# Shaping a minibinder for RsmD, swap by swap

The target was the 16S rRNA (guanine(966)-N(2))-methyltransferase RsmD from an Omnitrophica bacterium.

Target sequence: MTPDKKYLKMRIIAGEYRGRRIKQPASGETRPTKDRVREAVFNMIAGQVPGAYVLDLFSGSGAYALEALSRGAEKAVMIENDRLCVDAIKENVKVLGAGGRSEVIEADVFGSVEGLNAKKEQFDLIFADPPYKKDMVKKALIIVNHYDILKHIGFFILEHHVDEDIPGIEGNVSLYKQKTYGKTAISVFKKND

Starting minibinder: MRRRTPEEVERAIERFLREIRDAPERFREVVRADVERYRRIQRNGGVNRYGDTMDADDFVDYLEIAAYGQSRSVRNAVARLRRALQ

The two are predicted to dock like this:
Amino acid sequence: MTPDKKYLKMRIIAGEYRGRRIKQPASGETRPTKDRVREAVFNMIAGQVPGAYVLDLFSGSGAYALEALSRGAEKAVMIENDRLCVDAIKENVKVLGAGGRSEVIEADVFGSVEGLNAKKEQFDLIFADPPYKKDMVKKALIIVNHYDILKHIGFFILEHHVDEDIPGIEGNVSLYKQKTYGKTAISVFKKND
Amino acid sequence: MRRRTPEEVERAIERFLREIRDAPERFREVVRADVERYRRIQRNGGVNRYGDTMDADDFVDYLEIAAYGQSRSVRNAVARLRRALQ
Repeated sequence: MTPDKKYLKMRIIAGEYRGRRIKQPASGETRPTKDRVREAVFNMIAGQVPGAYVLDLFSGSGAYALEALSRGAEKAVMIENDRLCVDAIKENVKVLGAGGRSEVIEADVFGSVEGLNAKKEQFDLIFADPPYKKDMVKKALIIVNHYDILKHIGFFILEHHVDEDIPGIEGNVSLYKQKTYGKTAISVFKKND
Repeated sequence: MRRRTPEEVERAIERFLREIRDAPERFREVVRADVERYRRIQRNGGVNRYGDTMDADDFVDYLEIAAYGQSRSVRNAVARLRRALQ
């Protein structure tokens, strides 16, 4: 049996797992576009990844979290509510041998973040690549800004469409830098002092 | 606004590298990688293989992110580099 029909392969770009292929459920954008954006993100935050405690909201295949682990992150928590995505994340974690540094939560992102906050868990890096729906980008920003889950020297990295209107919020985080790659934008928020 | 010559940019970068020579090795490794990436992009007409740009502000922003949580001395060195490249 060859499972290649339901999945695409993505490639870990750098670090311990460099060149390893992992499963991604078939959907949406081409592999070169995703590789371009992920490479750009990790070039930008390279100095913050070693030893980092990582949270990946709307994790998909686990691409951001697994790249971070490959580059020396200490631990990654991956939240995803789609069963196909969760199955792919679990298989990818198994294949890479990353189980000791990974936690996969099959649940709603918003309830999960509330639960992490209640346990007083905090993260050095938070990634979010929410689905292209009218409210999801704003909701992701709101929950990270509302809950105290980002460490003092931490960064929140939000992937979104260039046309998405990102509000200028004043709370736990503030917009530090935005960069575009075709139709995709990356907004980087830092923790306020 | 006056553009910096390549020679002025290189002098500013080399001064910055000297100013951070006593910073933690992990930070210095990130800086060297960022500097190499910036130099390579500038040699390739200011674009990478995807056509993405990295101008002087991007370069310093990446260094500033790496310097987040570092000593005041390191953060001040990054600020001086930004002024030198403006």

All structures and effects on binding described here came from computer prediction, not from laboratory measurement.

## The binding face and its margins

The first variant combined D34->F, Y50->V, Y62->F and Y68->W. D34 grazed the target's N43, while the binder's tyrosines reached further: Y50 to R36 and E39, Y62 to N43 and M44, and Y68 to I153, F155 and the K191 backbone. The set was a large predicted loss, with no reliable placement on the target. Losing the tyrosines' hydrogen bonding may have mattered, but no swap could be singled out.

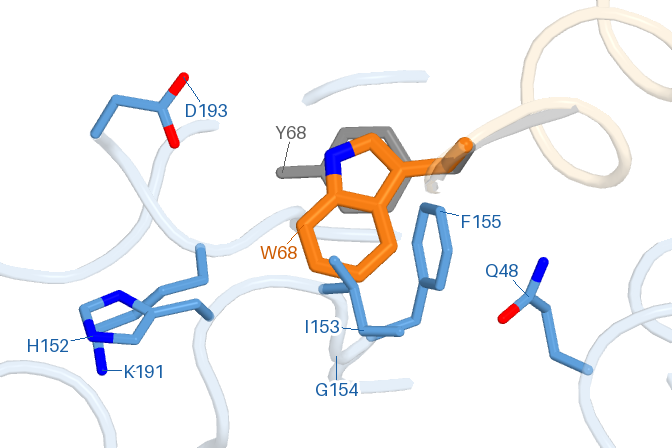
Y68->W, overlaid on the earlier design's pose near the target's I153, F155 and K191, with the old side chain gray, the new one orange and target residues blue. Only one of the repeated predictions is pictured each time, with dashes for its possible hydrogen bonds; the description keeps to bonds found in a majority of the models.

Next came E25->P, R26->L, N48->D and Q70->R. Of the old residues, only R26 reached the target, brushing P50. Predicted binding showed a gain over the starting design, and all these swaps were carried forward. R70 now skimmed the target's G47 and the others made no lasting contact, which did little to explain the gain.

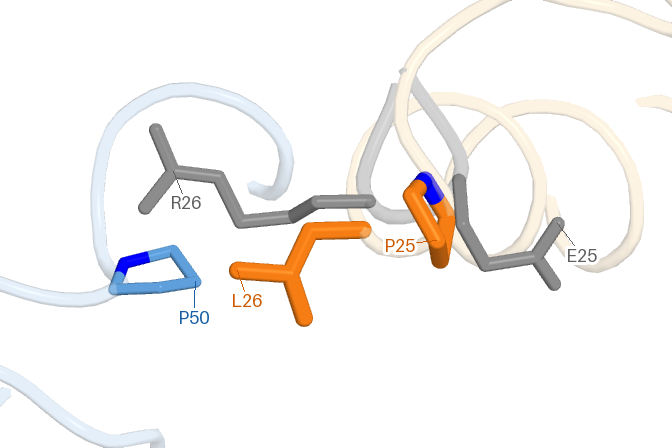
R26->L and E25->P beside the target's P50.

D34->L, Y50->F, D58->N and Y62->Q revisited the binder's contacts with the target's R36, E39, N43 and M44, along with D58's salt bridges to K177 and K179. This binder badly underperformed the best design so far in the prediction and could not be placed with confidence. F50 lacked a hydroxyl and N58 a charge, both plausible costs.

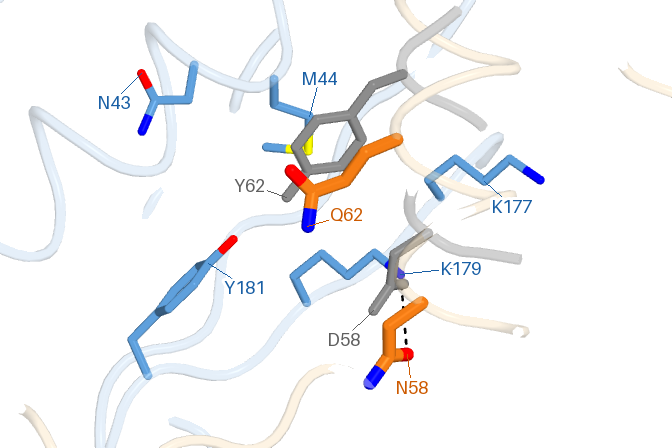
Y62->Q and D58->N near the target's N43, M44, K177 and K179.

## Around the target's N43 and M44

Y62->E alone replaced the ring lying against the target's N43 and M44. In predicted binding, the advantage went to the best design so far. E62 kept only the M44 contact, and the binder's D58 lost its bridge to the target's K177 as E64 gained one. In this design, glutamate probably covered the patch less well than the ring.

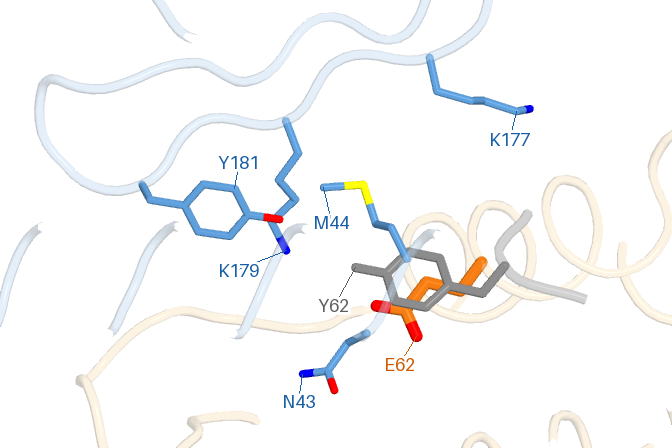
Y62->E beside the target's N43 and M44.

R37->S shortened a helix 2 side chain that rested on the target's N43. Predicted affinity turned out far lower. Serine made no steady contact, and the binder's D52 and T53 lost contacts with the target's Y181 and K179. Arginine's reach may have helped seat the whole face.

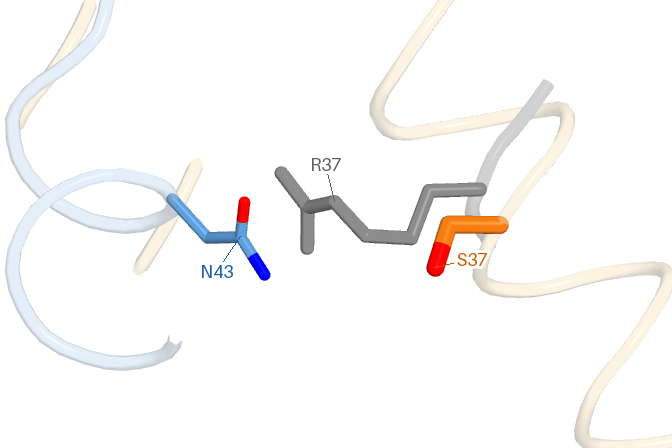
R37->S beside the target's N43.

The next variant carried R49->S, Y62->D, I65->M and A67->G. R49 formed a salt bridge with the target's E39, Y62 covered N43 and M44, I65 nestled among M44, F155 and Y176, and A67 had no regular partner. Honestly, the prediction looked like a big step backward, with no dependable pose. The missing bridge, altered packing or a helix loosened by glycine could each have contributed.

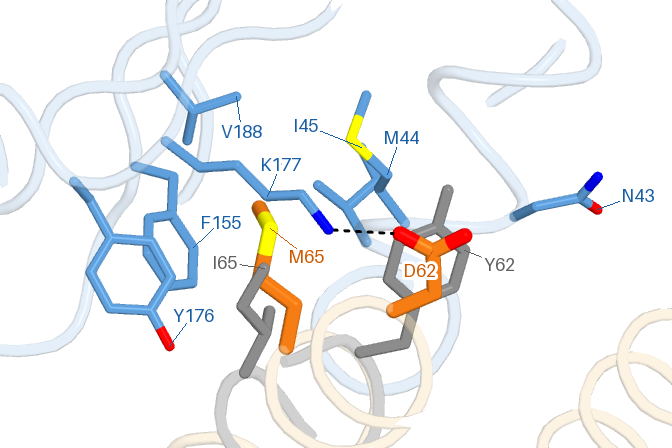
I65->M and Y62->D near the target's N43, M44, F155 and Y176.

D34->L, now alone, changed a residue at the fringe of the target's N43. The swap was predicted to be binding-neutral and was not kept. Leucine made the same glancing contact, suggesting that the aspartate's charge mattered little and that the other swaps drove the earlier loss involving L34.

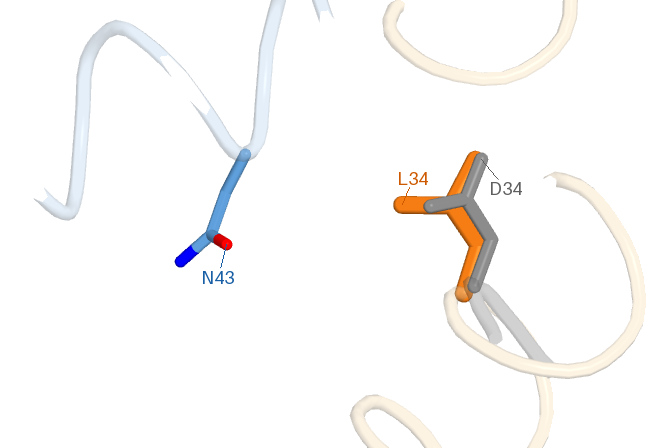
D34->L beside the target's N43.

D22->G altered a loop residue with no steady target contact. The computed result was parity with the best design so far, which stayed in place. Glycine also stayed clear of the target, and any added flexibility seemed harmless.

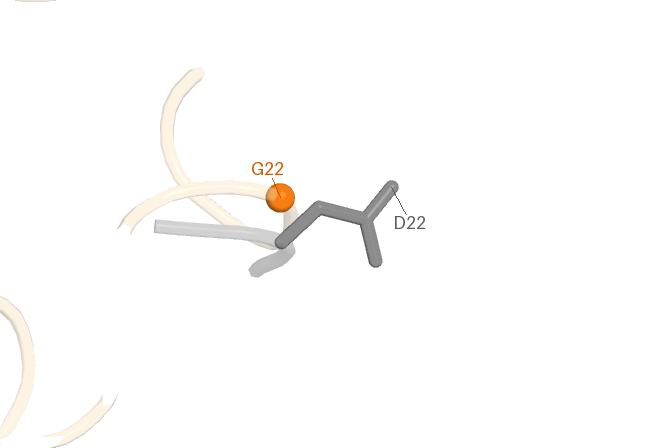
D22->G, with no target residue close enough to draw.

R37->L put a branched, greasy side chain where arginine met the target's N43. This binder underperformed the best design so far in predicted binding. Leucine only brushed N43. Its loss was smaller than serine's, consistent with a position that rewards length, though charge may also count.

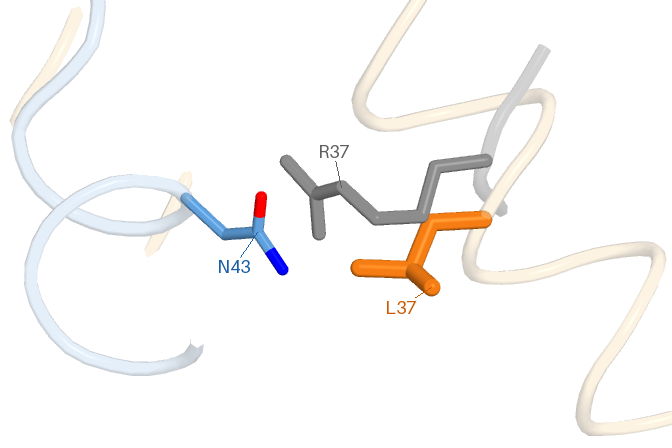
R37->L beside the target's N43.

## The binder's central loop and its neighbors

R37->A, R49->N, Y50->R and I65->M came together. R37 had touched the target's N43, R49 and Y50 had bonded to E39, and I65 had filled the patch around M44, F155 and Y176. The predicted advantage went heavily to the best design so far, and the variant had no trustworthy pose. Shortening R37 had already been costly, and R50 may have been repelled by the target's R36.

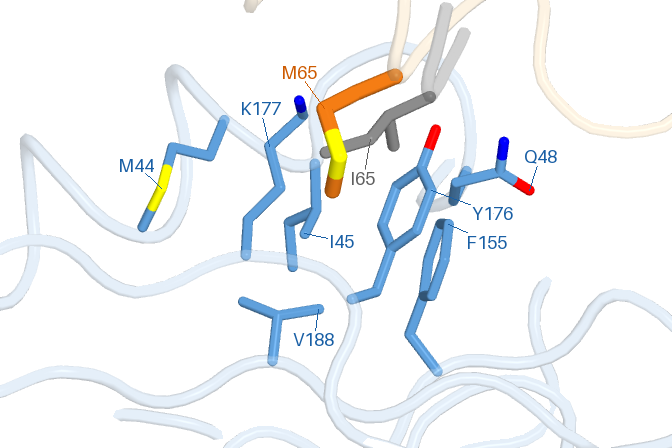
I65->M among the target's M44, F155 and Y176.

Another variant combined Y50->H, D52->S, D58->L and Y68->F. Y50 and D52 met the target's R36, D58 paired with K177 and K179, and Y68 lay on I153, F155 and K190 while hydrogen-bonding to the K191 backbone. Modelled affinity came out far lower, with the binder's position unresolved. Stripping acids from a positively charged surface was a likely contributor.

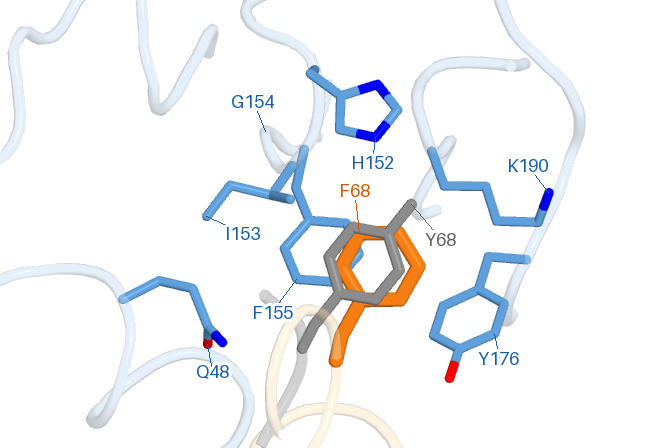
Y68->F near the target's I153, F155 and K190.

D52->K reversed the charge of a residue that bridged to the target's R36 and leaned on Y181. Frankly, this looked like a predicted step backward. Lysine kept Y181 and found the target's T180 backbone, but the R36 bridge vanished, as did the binder's T53 hydrogen bond to K179. A new hydrogen bond apparently could not replace the charge pair.

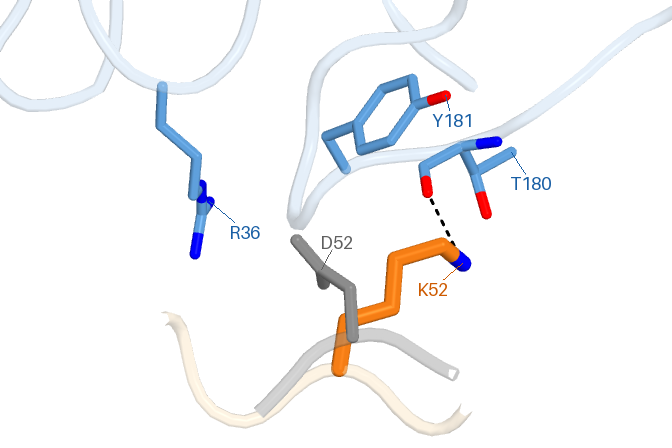
D52->K near the target's R36, T180 and Y181.

R49->E, Y50->D, D61->E and I65->N changed the partners of the target's E39, R36, K177 and hydrophobic M44 patch. Together they were a large predicted loss, leaving no credible pose. Acids facing E39 and a polar amide in a greasy site were both plausible causes.

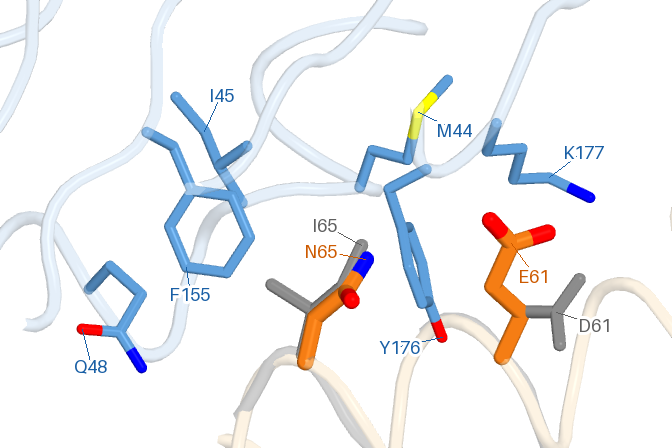
I65->N and D61->E, overlaid on the earlier design's pose near the target's M44, F155, Y176 and K177.

M54->F changed a loop residue with no lasting target contact. The modelled result was a gain over the best design so far, and F54 was carried forward. It made no steady contact either, though the binder's E64 took over D58's bridge to the target's K177. That shift also appeared in losing variants, so the contacts did not explain the gain. The ring may have steadied the loop.

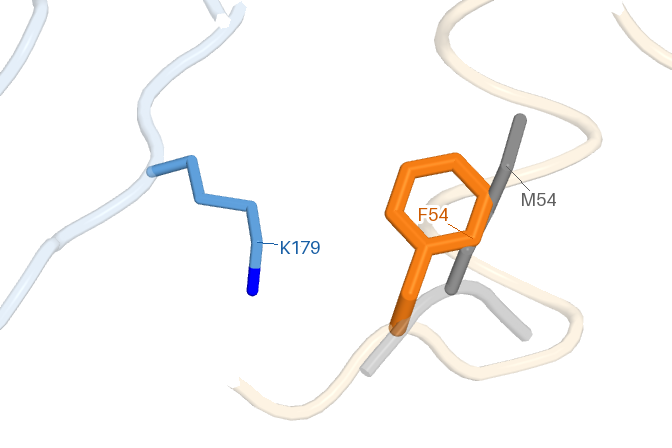
M54->F near the target's K179.

## Along helices 2 and 3

D58->N, I65->A, A66->V and Y68->W came next. D58 paired with the target's K179, A66 grazed Q48, and I65 and Y68 covered the surface around M44, I153, F155 and Y176. This binder fell far short of the best design so far in the prediction, and its placement was uncertain. Alanine may have left a hollow, or tryptophan crowded the site.

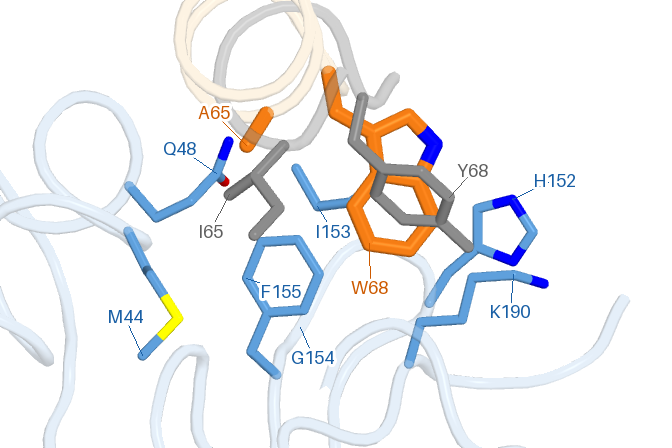
Y68->W and I65->A near the target's M44, I153 and F155.

The following variant carried L26->R, D34->N, Y62->E and R70->G. L26 now rested on the target's P50, D34 and R70 skimmed N43 and G47, and Y62 covered N43 and M44 while hydrogen-bonding to the A40 backbone. Against the best design so far, predicted binding was a tie, and nothing was kept. R26 added a hydrogen bond to the P50 backbone, G70 lost contact, and E62 held both N43 and M44. The cost of Y62->E thus seemed to depend on context, or was offset here.

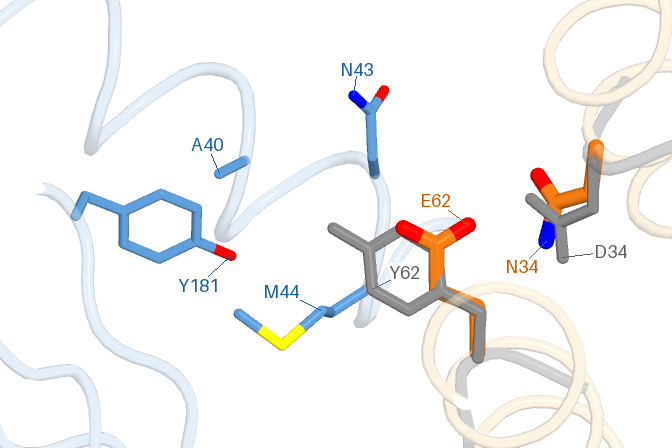
Y62->E and D34->N near the target's A40, N43 and M44.

L26->M exchanged the hydrophobic side chain against the target's P50. Predicted affinity was essentially unchanged, so leucine stayed. Methionine made the same contact, suggesting a tolerant edge of the interface.

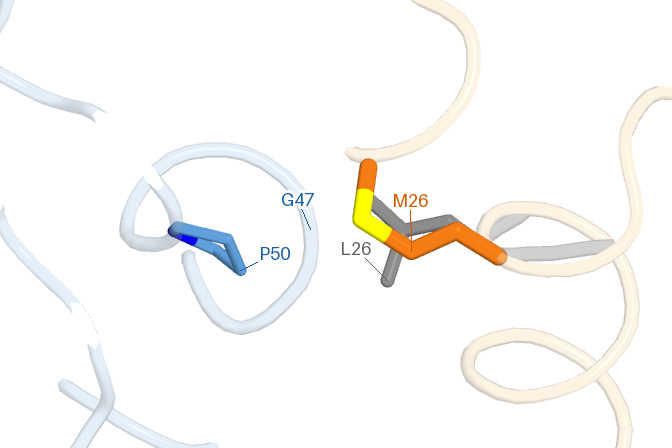
L26->M beside the target's G47 and P50.

E64->M removed an acid that formed a salt bridge with the target's K177. Honestly, the model made this look like a step backward. Methionine merely brushed the target's Y176, and the binder's I65 and Y68 lost contact with K177 and Y176, respectively. D58 regained its K177 bridge, apparently too little to compensate.

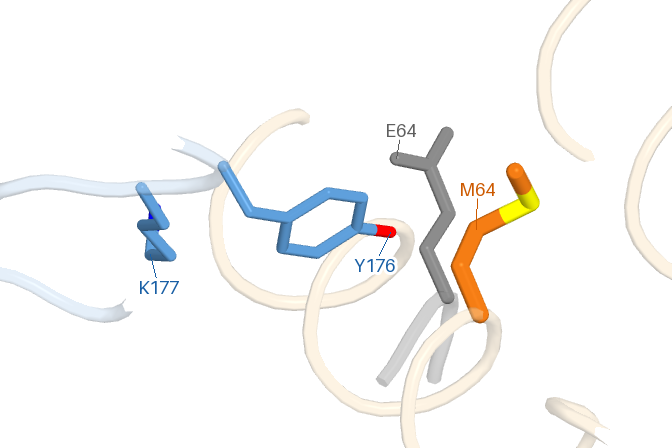
E64->M beside the target's Y176 and K177.

## What RsmD wants from a binder

The best design overall carried E25->P, R26->L, N48->D, M54->F and Q70->R. It was predicted to bind far better than the start, with a confidently modelled interface.

Final sequence: MRRRTPEEVERAIERFLREIRDAPPLFREVVRADVERYRRIQRNGGVDRYGDTFDADDFVDYLEIAAYGRSRSVRNAVARLRRALQ

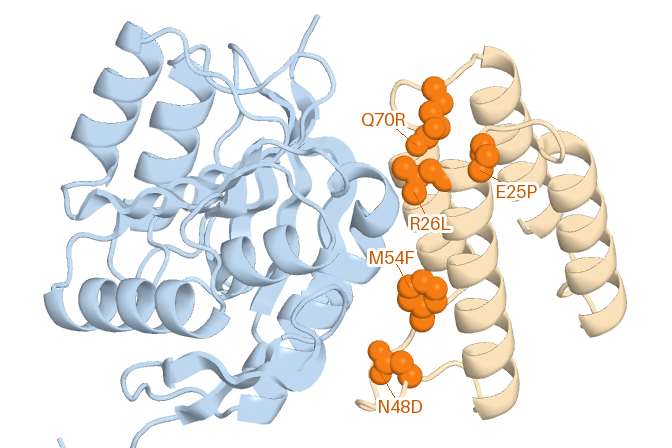
The final complex, with the target pale blue, the binder pale orange and side chains changed from the start as orange spheres.

The predictions favor a hydrophobic center ringed by matched charges. The binder's I65 and Y68 covered the target's M44, I45, I153, F155 and Y176, although neither was swapped alone, so their exact requirements remain open. The binder's Y62 suited the target's N43 and M44, with glutamate tolerated in one combination, and binder position 37 preferred long arginine to leucine or serine.

Around that center, the models favor acids at binder positions 52 and 64, facing the target's R36 and K177. D58 and D61 also paired with target lysines, while R49 and Y50 held the target's E39, though these were changed only in groups.

Avoid shortening R37, reversing D52, removing E64's charge or replacing several main contacts at once. Binder positions 22, 26 and 34 looked tolerant, and the predicted gains came from the margins, with the main contact residues left in place.